Mutating an antibody Fv against a cystatin-B-like protein

The starting design was an antibody Fv modelled against a cystatin-B-like protein from Misgurnus anguillicaudatus. Every structure here is a prediction, and every effect on binding comes from a computed assessment of the interface rather than an experiment.

Target: MASNWSSEKEATPEIQEICNRMKPFAEGSVGLTFSVFIAKQYIFQFNEDTHKMKYSIRVQGQDYYIHLEVAKSPVEELKFINCLLPRTADDPLPHF

Starting design: VH: EVQLQQSGAELVRPGASVKLSCTASGFSSNSRKIHWVKQRPEQGLEWIGRINLGDGSTRYAPKFQDKATITADTSSNTAYLQLSSLTSEDTAVYYCTRIEFEDFELPFYWGQGTTLTVSS VL: DIQMTQTTSSLSASLGDRVTISCRASQDIEGLLNWYQQKPDGTVKLLIYYAKKLSSGVPSRFSGSGSGTDYSLTISNLEQEDIATYFCQQTDKFPRTFGGGTKVEIK

Folding the sequences together gives this model.
């Protein structure tokens, strides 16, 4: 099974901005407030036929890491999918 | 350096078949689709179809389903376009194209083109 | 199939002019449109993707606009190297389809 997920990349200011925009949705989904929410690494998947993007992002929180799952398309911009916590820095980013 | 290198010009007779090649190098993304495009001066650009080098799956424009067969050799990152029962309508320049995904960029790369001339 | 129409097949303009090339789709393609430049020697490169996003290495004098069914490519300050044929392509549905092209010449 060929995976079309990218290799792991270091977060950029653009990825941090995605995290900032999704933070309220992640907080709402788990009922927490994140005082630290710093993007560290990410992987992405692109579907050439549909133009849909998926981002799987490792976010550093105060006491643990968070895996943030975000979708994007040219039409829908950004959509929160899920967040997984608690994670460690060594937990692999999920393919979703 | 990203490159799509196409095979050389072909001069063939009507009724024959021809197989054109396109070899990809320097691509870093897992998107492994190679597309073929036909260009004639009065007909413009026409998308023929594409192959996924990863799983061999193909997709064709309906106009070309009985004319074209797209295959691949994944070990060499090469796609092939076979055209059958050649007529003067097949005289054209044929391009291959491929996408590269890096840092939210979506460039579509084009090969240099292969001229096919079908002549008695 | 989605038809892509570039009603102007050829235009002449002077160096320094602002040139606008139109492309119309037979149905809403939701901004999934590319612009390509083909030089006289046959080489083709991507200029614009997703209707408005400038491809890496393309001069900023090129820009794209439009939505729905109506799209355009603008060259803000025509230069000699911009003599080429410009094609739009929709990437919303299969088969991917191209406009007929617009050839830009210097007066």
């Amino acid at each position: 099974m060929a995976s079309n997920w990218s290799s792991e990349k270091e977060a950029t200011p653009e990825i941090q901005e995605i995290c900032n925009r999704m933070k309220p949705f992640a907080e709402g989904s788990v009922g927490l407030t994140f005082s630290v929410f710093i993007a560290k690494q990410y992987i992405f998947q692109f579907n050439e036929d549909t133009h849909k993007m998926k981002y799987s992002i490792r976010v550093q929180g105060q006491d643990y890491y968070i895996h943030l799952e975000v979708a994007k398309s040219p039409v829908e911009e950004l959509k929160f999918i899920n967040c997984l916590l608690p994670r460690t820095a060594d937990d692999p980013l999920p393919h979703f | 350096e990203v490159q799509l290198q196409q095979s050389g010009a072909e001069l063939v007779r009507p009724g024959a078949s021809v197989k054109l090649s396109c070899t990809a190098s320097g691509f870093s993304s897992n998107s492994r689709k190679i597309h073929w495009v036909k260009q004639r001066p009065e007909q413009g650009l026409e998308w023929i179809g594409r192959i996924n080098l990863g799983d061999g799956s193909t997709r064709y424009a309906p106009k070309f389903q009985d004319k074209a067969t797209i295959t691949a050799d994944t070990s060499s990152n090469t796609a092939y376009l076979q055209l059958s029962s050649l007529t003067s309508e097949d005289t054209a320049v044929y391009y291959c194209t491929r996408i590269e995904f890096e840092d939210f960029e979506l460039p579509f790369y084009w090969g240099q083109g292969t001229t096919l001339t079908v002549s008695s | 199939d989605i038809q892509m129409t570039q009603t102007t097949s050829s235009l002449s303009a002077s160096l320094g002019d602002r040139v606008t090339i139109s492309c119309r789709a037979s149905q809403d393609i939701e901004g999934l449109l590319n612009w390509y430049q083909q030089k006289p020697d046959g080489t083709v490169k991507l200029l614009i993707y997703y209707a408005k996003k400038l491809s890496s290495g393309v001069p900023s004098r090129f820009s794209g606009s439009g939505s729905g069914t109506d799209y355009s490519l603008t060259i803000s300050n025509l230069e000699q190297e911009d003599i080429a044929t410009y094609f739009c392509q929709q990437t919303d549905k299969f088969p991917r389809t191209f406009g007929g092209g617009t050839k830009v010449e210097i007066k």

Numbering is sequential along each chain. Binder residues are marked heavy or light, and unmarked residues belong to the target.

CDR-H3 lay across a hydrophobic surface, with heavy V-shaped contacts spanning strand and helix: heavy F101 and L106 met the aromatic patch of F44 and F46, and heavy F104 met E14, I15 and Y55. Heavy E102 and D103 paired with K9. The acidic loop at E48 and D49 was held by salt bridges from heavy K33 and R50 and hydrogen bonds from heavy S31, heavy H35 and light R96. Light L32 and Y50 rested against H51 and P74. In each trial, mutations were made on the template, the best design up to that point.

1. Light L32Y/Y50R scored far below the template. No reliable pose emerged, so the new contacts are unknown. Both original residues had covered H51 and P74, and the tyrosine had also hydrogen-bonded to H51. A bulky ring beside a flexible cation may fit these compact side chains poorly.

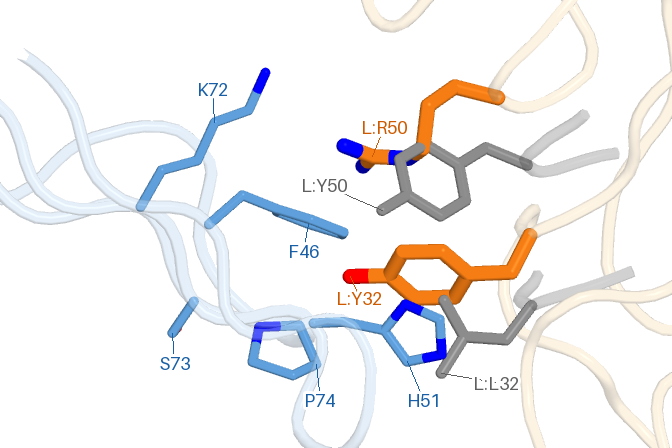
Light L32Y/Y50R near H51 and P74, with old side chains in gray, new ones in orange and target residues in blue. The close-ups each come from a single predicted structure, whose polar contacts are dashed; the discussion ignores those that don't recur across predictions.

2. With heavy K33N and light Y50N/F94E, predicted affinity decreased. The complex could not be modelled with confidence. The mutations removed a salt bridge to D49 and the ring against H51 and P74, and put an acid where light F94 had touched D49. Any of these could have been costly.

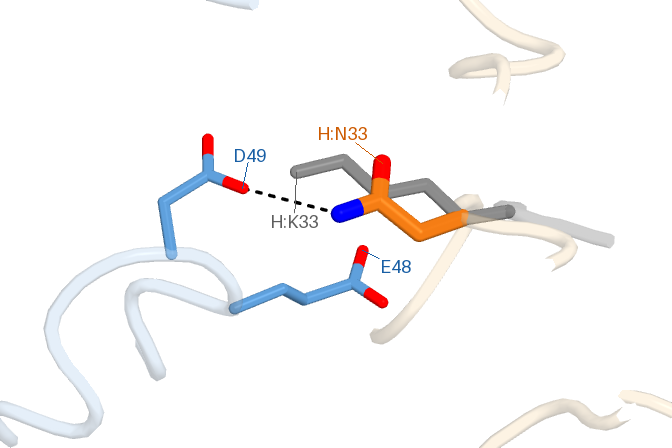
Heavy K33N with target E48 and D49.

3. Heavy K33W with light Y50W was predicted to bind more weakly. Again the pose was uncertain. Tryptophan offers a broad surface, but it reproduces neither the lysine's charge at D49 nor the tyrosine's hydroxyl at H51, and it may have been too large.

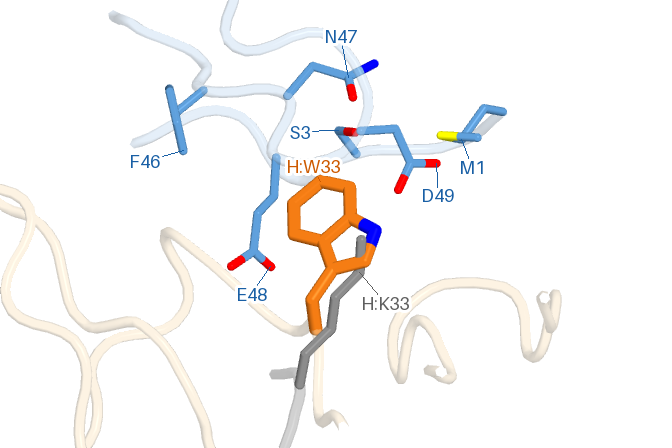
Heavy K33W with target F46, E48 and D49.

4. Predicted binding was greatly reduced by heavy F104Y with light L32N. There was no dependable pose to inspect. Both mutations added polarity to nonpolar contacts, one at I15 and Y55 and the other at H51 and P74. Burying polar groups without partners is a plausible cause.

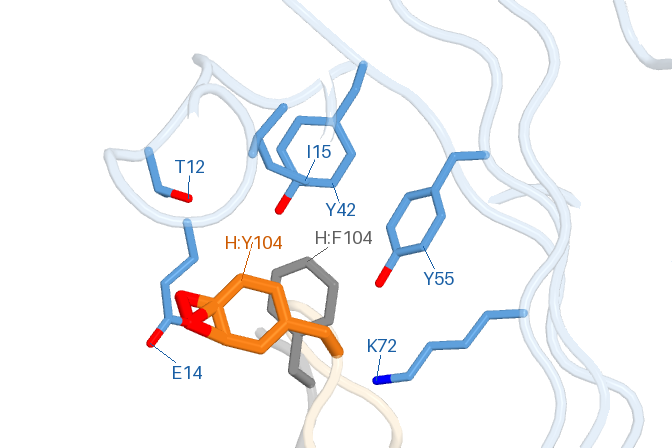
Heavy F104Y with target E14, I15 and Y55.

5. Heavy N30D/I99L with light L32I scored below the template. Heavy N30 had only grazed N4 and W5, while the other mutations merely moved the branch point of side chains touching E48 and the H51/P74 pair. Shape may matter there, but with no trustworthy pose the cause remained open.

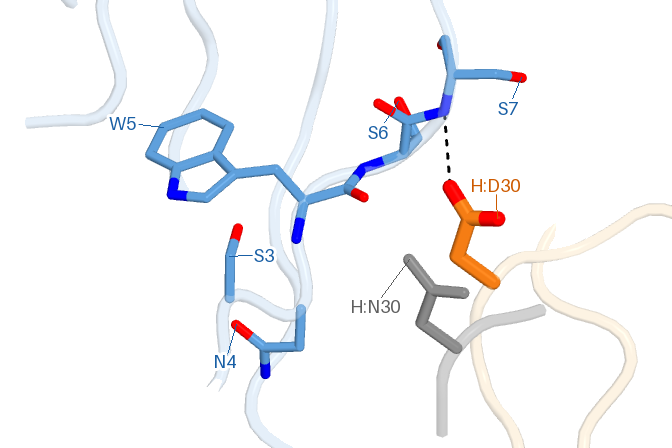
Heavy N30D with target N4, W5 and S6.

6. Heavy K33Y/F101V increased predicted affinity and became the template. The tyrosine gave up the salt bridge to D49, but lay against both E48 and D49, hydrogen-bonded to D49 and made a backbone hydrogen bond with E48. The smaller valine still reached F44 and F46. Around them, heavy I99 moved from E48 to F46, heavy F108 met H51, and heavy R32 gained a backbone hydrogen bond with E48 as heavy S31 and H35 lost their bonds to it. A ring that both covers and hydrogen-bonds the acidic loop may suit it well, although the valine could share the credit.

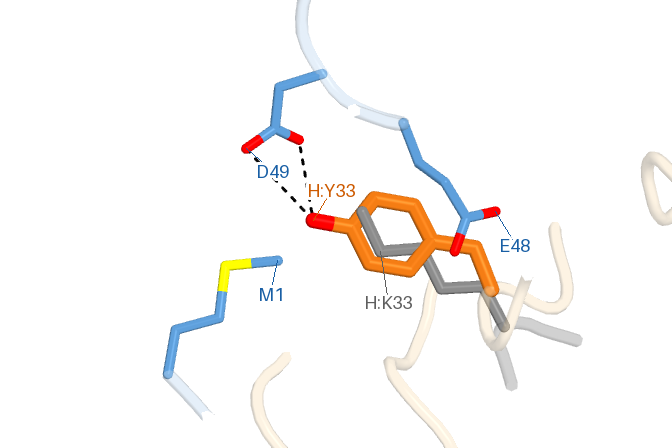
Heavy K33Y with target M1, E48 and D49.

7. Heavy S29L with light T91N was predicted to bind much more weakly. The serine had brushed N4 and the threonine had sat against H51, but neither replacement held a steady contact. The pose shifted, and heavy R32 and Y33 lost their backbone hydrogen bonds with E48. The damage seems to have spread beyond the mutated sites.

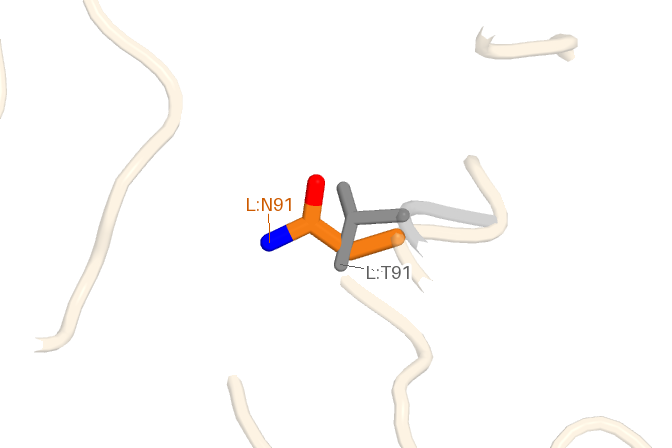
Light T91N, with the old binder laid onto the new pose and no target residue close enough to draw.

8. Predicted affinity decreased sharply with heavy D103L/F104L. Heavy L103 traded the K9 salt bridge for contact with I15 and Y42 and a backbone hydrogen bond with Y55. Heavy L104 touched E14 and Y55 but, unlike the phenylalanine, missed I15. Farther away, light K53 lost a salt bridge to E76 and came near the like-charged K72. Losing the ring against the helix may have outweighed the new contacts.

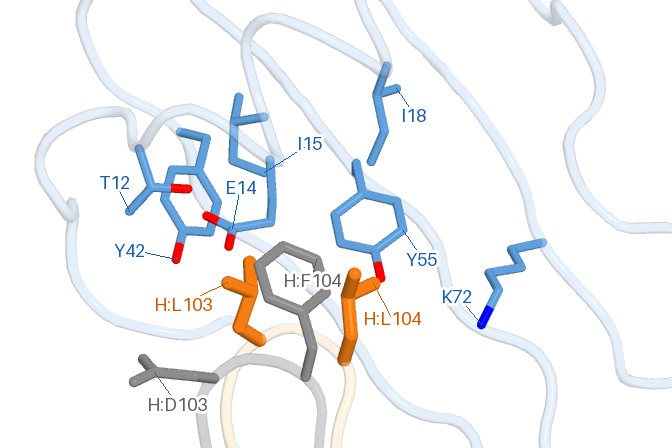
Heavy D103L/F104L with target E14, I15, Y42 and Y55.

9. Heavy Y33A/D55W/F104H scored well below the template. The model settled on no convincing pose. Alanine removed the ring and hydroxyl from the acidic loop, and histidine put a smaller, more polar ring at the site facing I15. Heavy D55 had hardly reached A2, so the tryptophan's part is unclear.

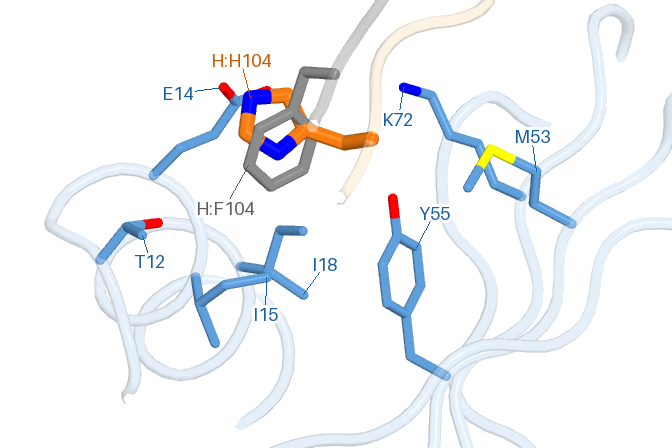
Heavy F104H with target E14, I15 and I18.

10. For heavy S31Y/Y33V, predicted binding was strongly reduced. Heavy Y31 lay against E48 and hydrogen-bonded to it, where serine had made only slight contact. Heavy V33, however, scarcely reached E48 and lost D49, while heavy N30 left S6 and F44. A tyrosine nearby apparently could not stand in for the one spanning both acids.

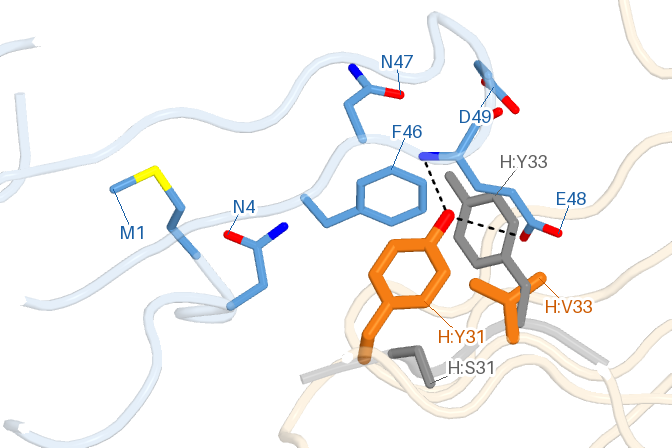
Heavy S31Y/Y33V with target N4, E48 and D49.

11. Heavy S31K with light F94L decreased predicted affinity. The lysine lay against N4 instead of pairing with E48, and the leucine did not keep the phenylalanine's contact with D49. Heavy N30 again left S6 and F44, and heavy R32 lost its backbone bond with E48. The added charge found no partner, which may have contributed.

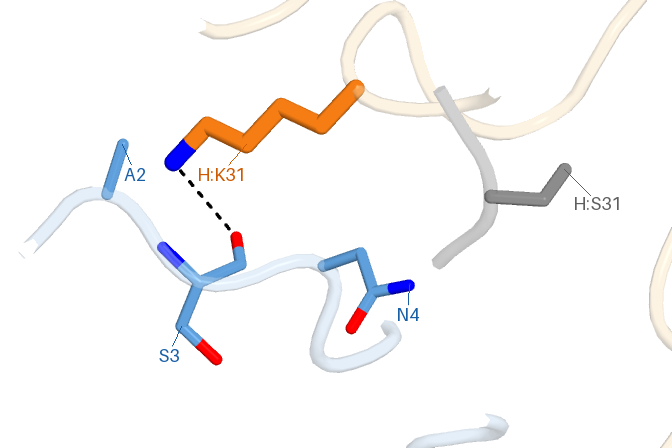
Heavy S31K near target A2, S3 and N4, with the old binder laid onto the new pose.

12. Heavy R32Y with light L32M was predicted to bind more weakly. The tyrosine kept the contact with N4 and the backbone bond with E48, and the methionine still met H51 and P74. The contacts do not explain the decrease.

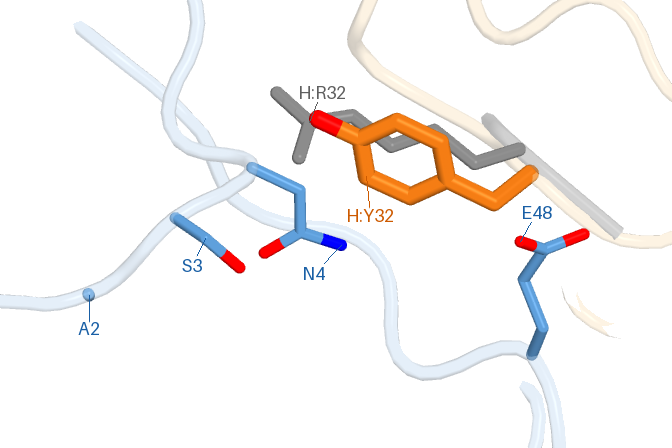
Heavy R32Y with target N4 and E48.

13. Heavy N30D/D103S scored below the template. Heavy D30 stayed against S6 and F44, added a hydrogen bond to the S7 backbone and took over the K9 salt bridge. Heavy S103 touched and hydrogen-bonded to Y42. Meanwhile, heavy R32 and Y33 lost their backbone bonds with E48, and heavy I99 left F46. The new polar contacts, which carry a desolvation cost, apparently did not compensate.

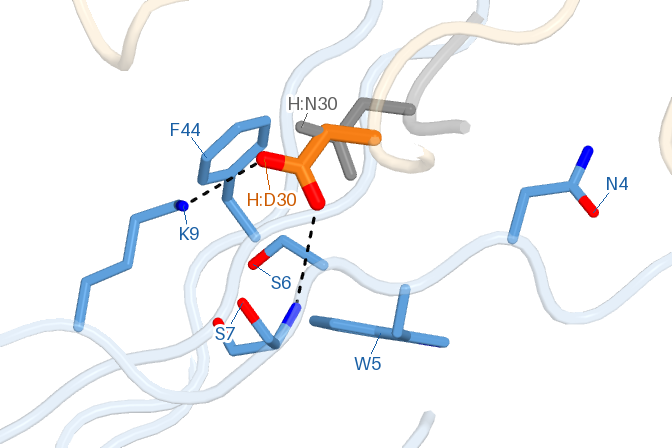
Heavy N30D with target S6, S7, K9 and F44.

14. Predicted binding improved with heavy I99M/D103P, which became the template. Methionine kept the contact with F46. Proline abandoned the K9 salt bridge, settled against Y42 and F44 and made a backbone hydrogen bond with Y55. Heavy F104 extended to I18, although heavy V101 lost F44. Proline fits well against aromatic rings and may also have stiffened CDR-H3. Leucine had made a similar backbone bond in trial 8, but without the neighbouring phenylalanine, so that bond alone seems insufficient.

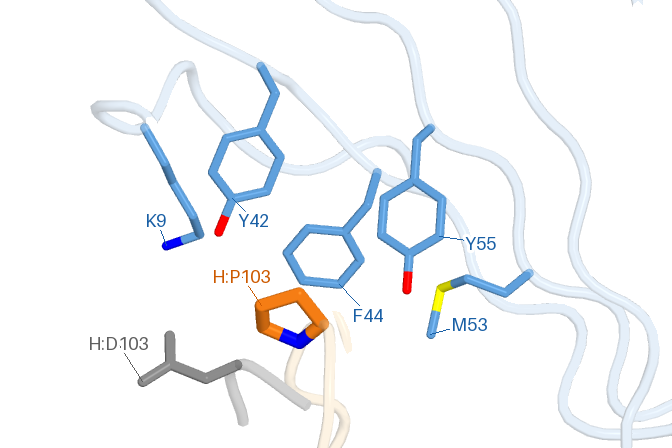
Heavy D103P with target K9, Y42, F44 and Y55.

15. Heavy R32I/M99I/F108E was predicted to bind more tightly and was carried forward as the template. Heavy I32 kept the N4 contact without the backbone bond to E48. The restored heavy I99 met E48 rather than F46, and heavy H35 regained its hydrogen bond to E48. Heavy N30 left F44 and gained N4 and W5. Neither residue at heavy 108 made steady contact, so any effect there was presumably indirect. A better seating of E48 and the N-terminal segment may explain the gain, but no single mutation can be credited.

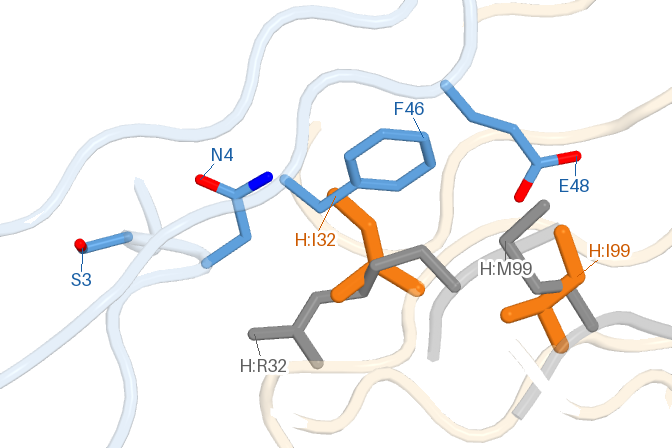
Heavy R32I/M99I with target N4, F46 and E48.

16. With heavy R50K and light T91R, predicted binding was essentially unchanged, and the template was kept. Lysine preserved the salt bridge to D49. Light R91 retained the backbone bond with H51 and paired with E48, but light R96 lost its own salt bridge to E48 and heavy Y33 lay less closely against D49. In effect, one arginine seems to have replaced another.

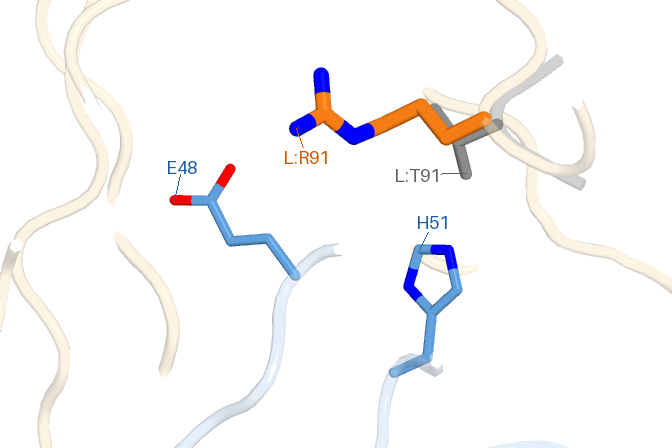
Light T91R with target E48 and H51.

17. Heavy I32L with light F94P scored about level with the template and was not adopted. Leucine met N4 as isoleucine had, while proline gave up the contact with D49. This suggests that the light F94 ring contributed little in this setting.

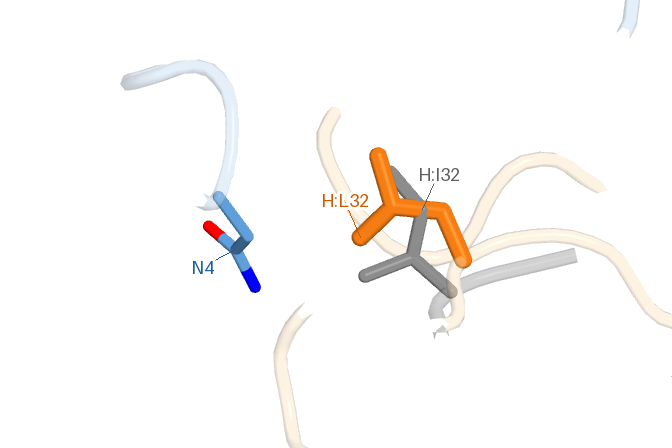
Heavy I32L with target N4.

The best design was that of trial 15, which had a confidently modelled interface and scored far above the start. It carried heavy R32I/K33Y/F101V/D103P/F108E, with heavy I99 restored and the light chain unaltered.

Final design: VH: EVQLQQSGAELVRPGASVKLSCTASGFSSNSIYIHWVKQRPEQGLEWIGRINLGDGSTRYAPKFQDKATITADTSSNTAYLQLSSLTSEDTAVYYCTRIEVEPFELPEYWGQGTTLTVSS VL: DIQMTQTTSSLSASLGDRVTISCRASQDIEGLLNWYQQKPDGTVKLLIYYAKKLSSGVPSRFSGSGSGTDYSLTISNLEQEDIATYFCQQTDKFPRTFGGGTKVEIK

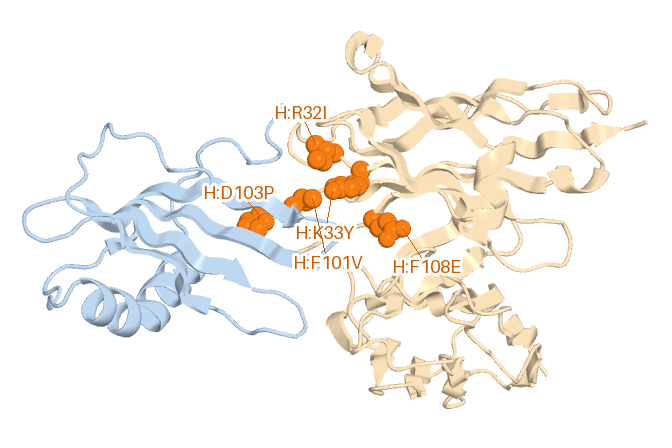
The whole final complex, with the target in pale blue, the binder in pale orange and side chains that differ from the start as orange spheres.

Since mutations always came in groups, the preferences at single positions are inferences. On the hydrophobic surface, the predictions favor a largely nonpolar CDR-H3: heavy V101 and L106 on the F44/F46 patch, proline at heavy 103 against Y42 and F44, and phenylalanine at heavy 104 against E14, I15, I18 and Y55. Every design that replaced this phenylalanine scored far lower, whereas the salt bridge from heavy 103 to K9 was dispensable.

At E48 and D49, they favor tyrosine at heavy 33, supported by heavy H35 and I99, a cation at heavy 50 and light R96. An additional arginine brought no predicted gain. At the N-terminal segment, heavy N30 and an aliphatic side chain at heavy 32 sufficed. At H51 and P74, they favor keeping light L32 and Y50, since every design that altered either lost ground. They also argue against small side chains or tryptophan at heavy 33, aspartate at heavy 30 and large side chains at heavy 31.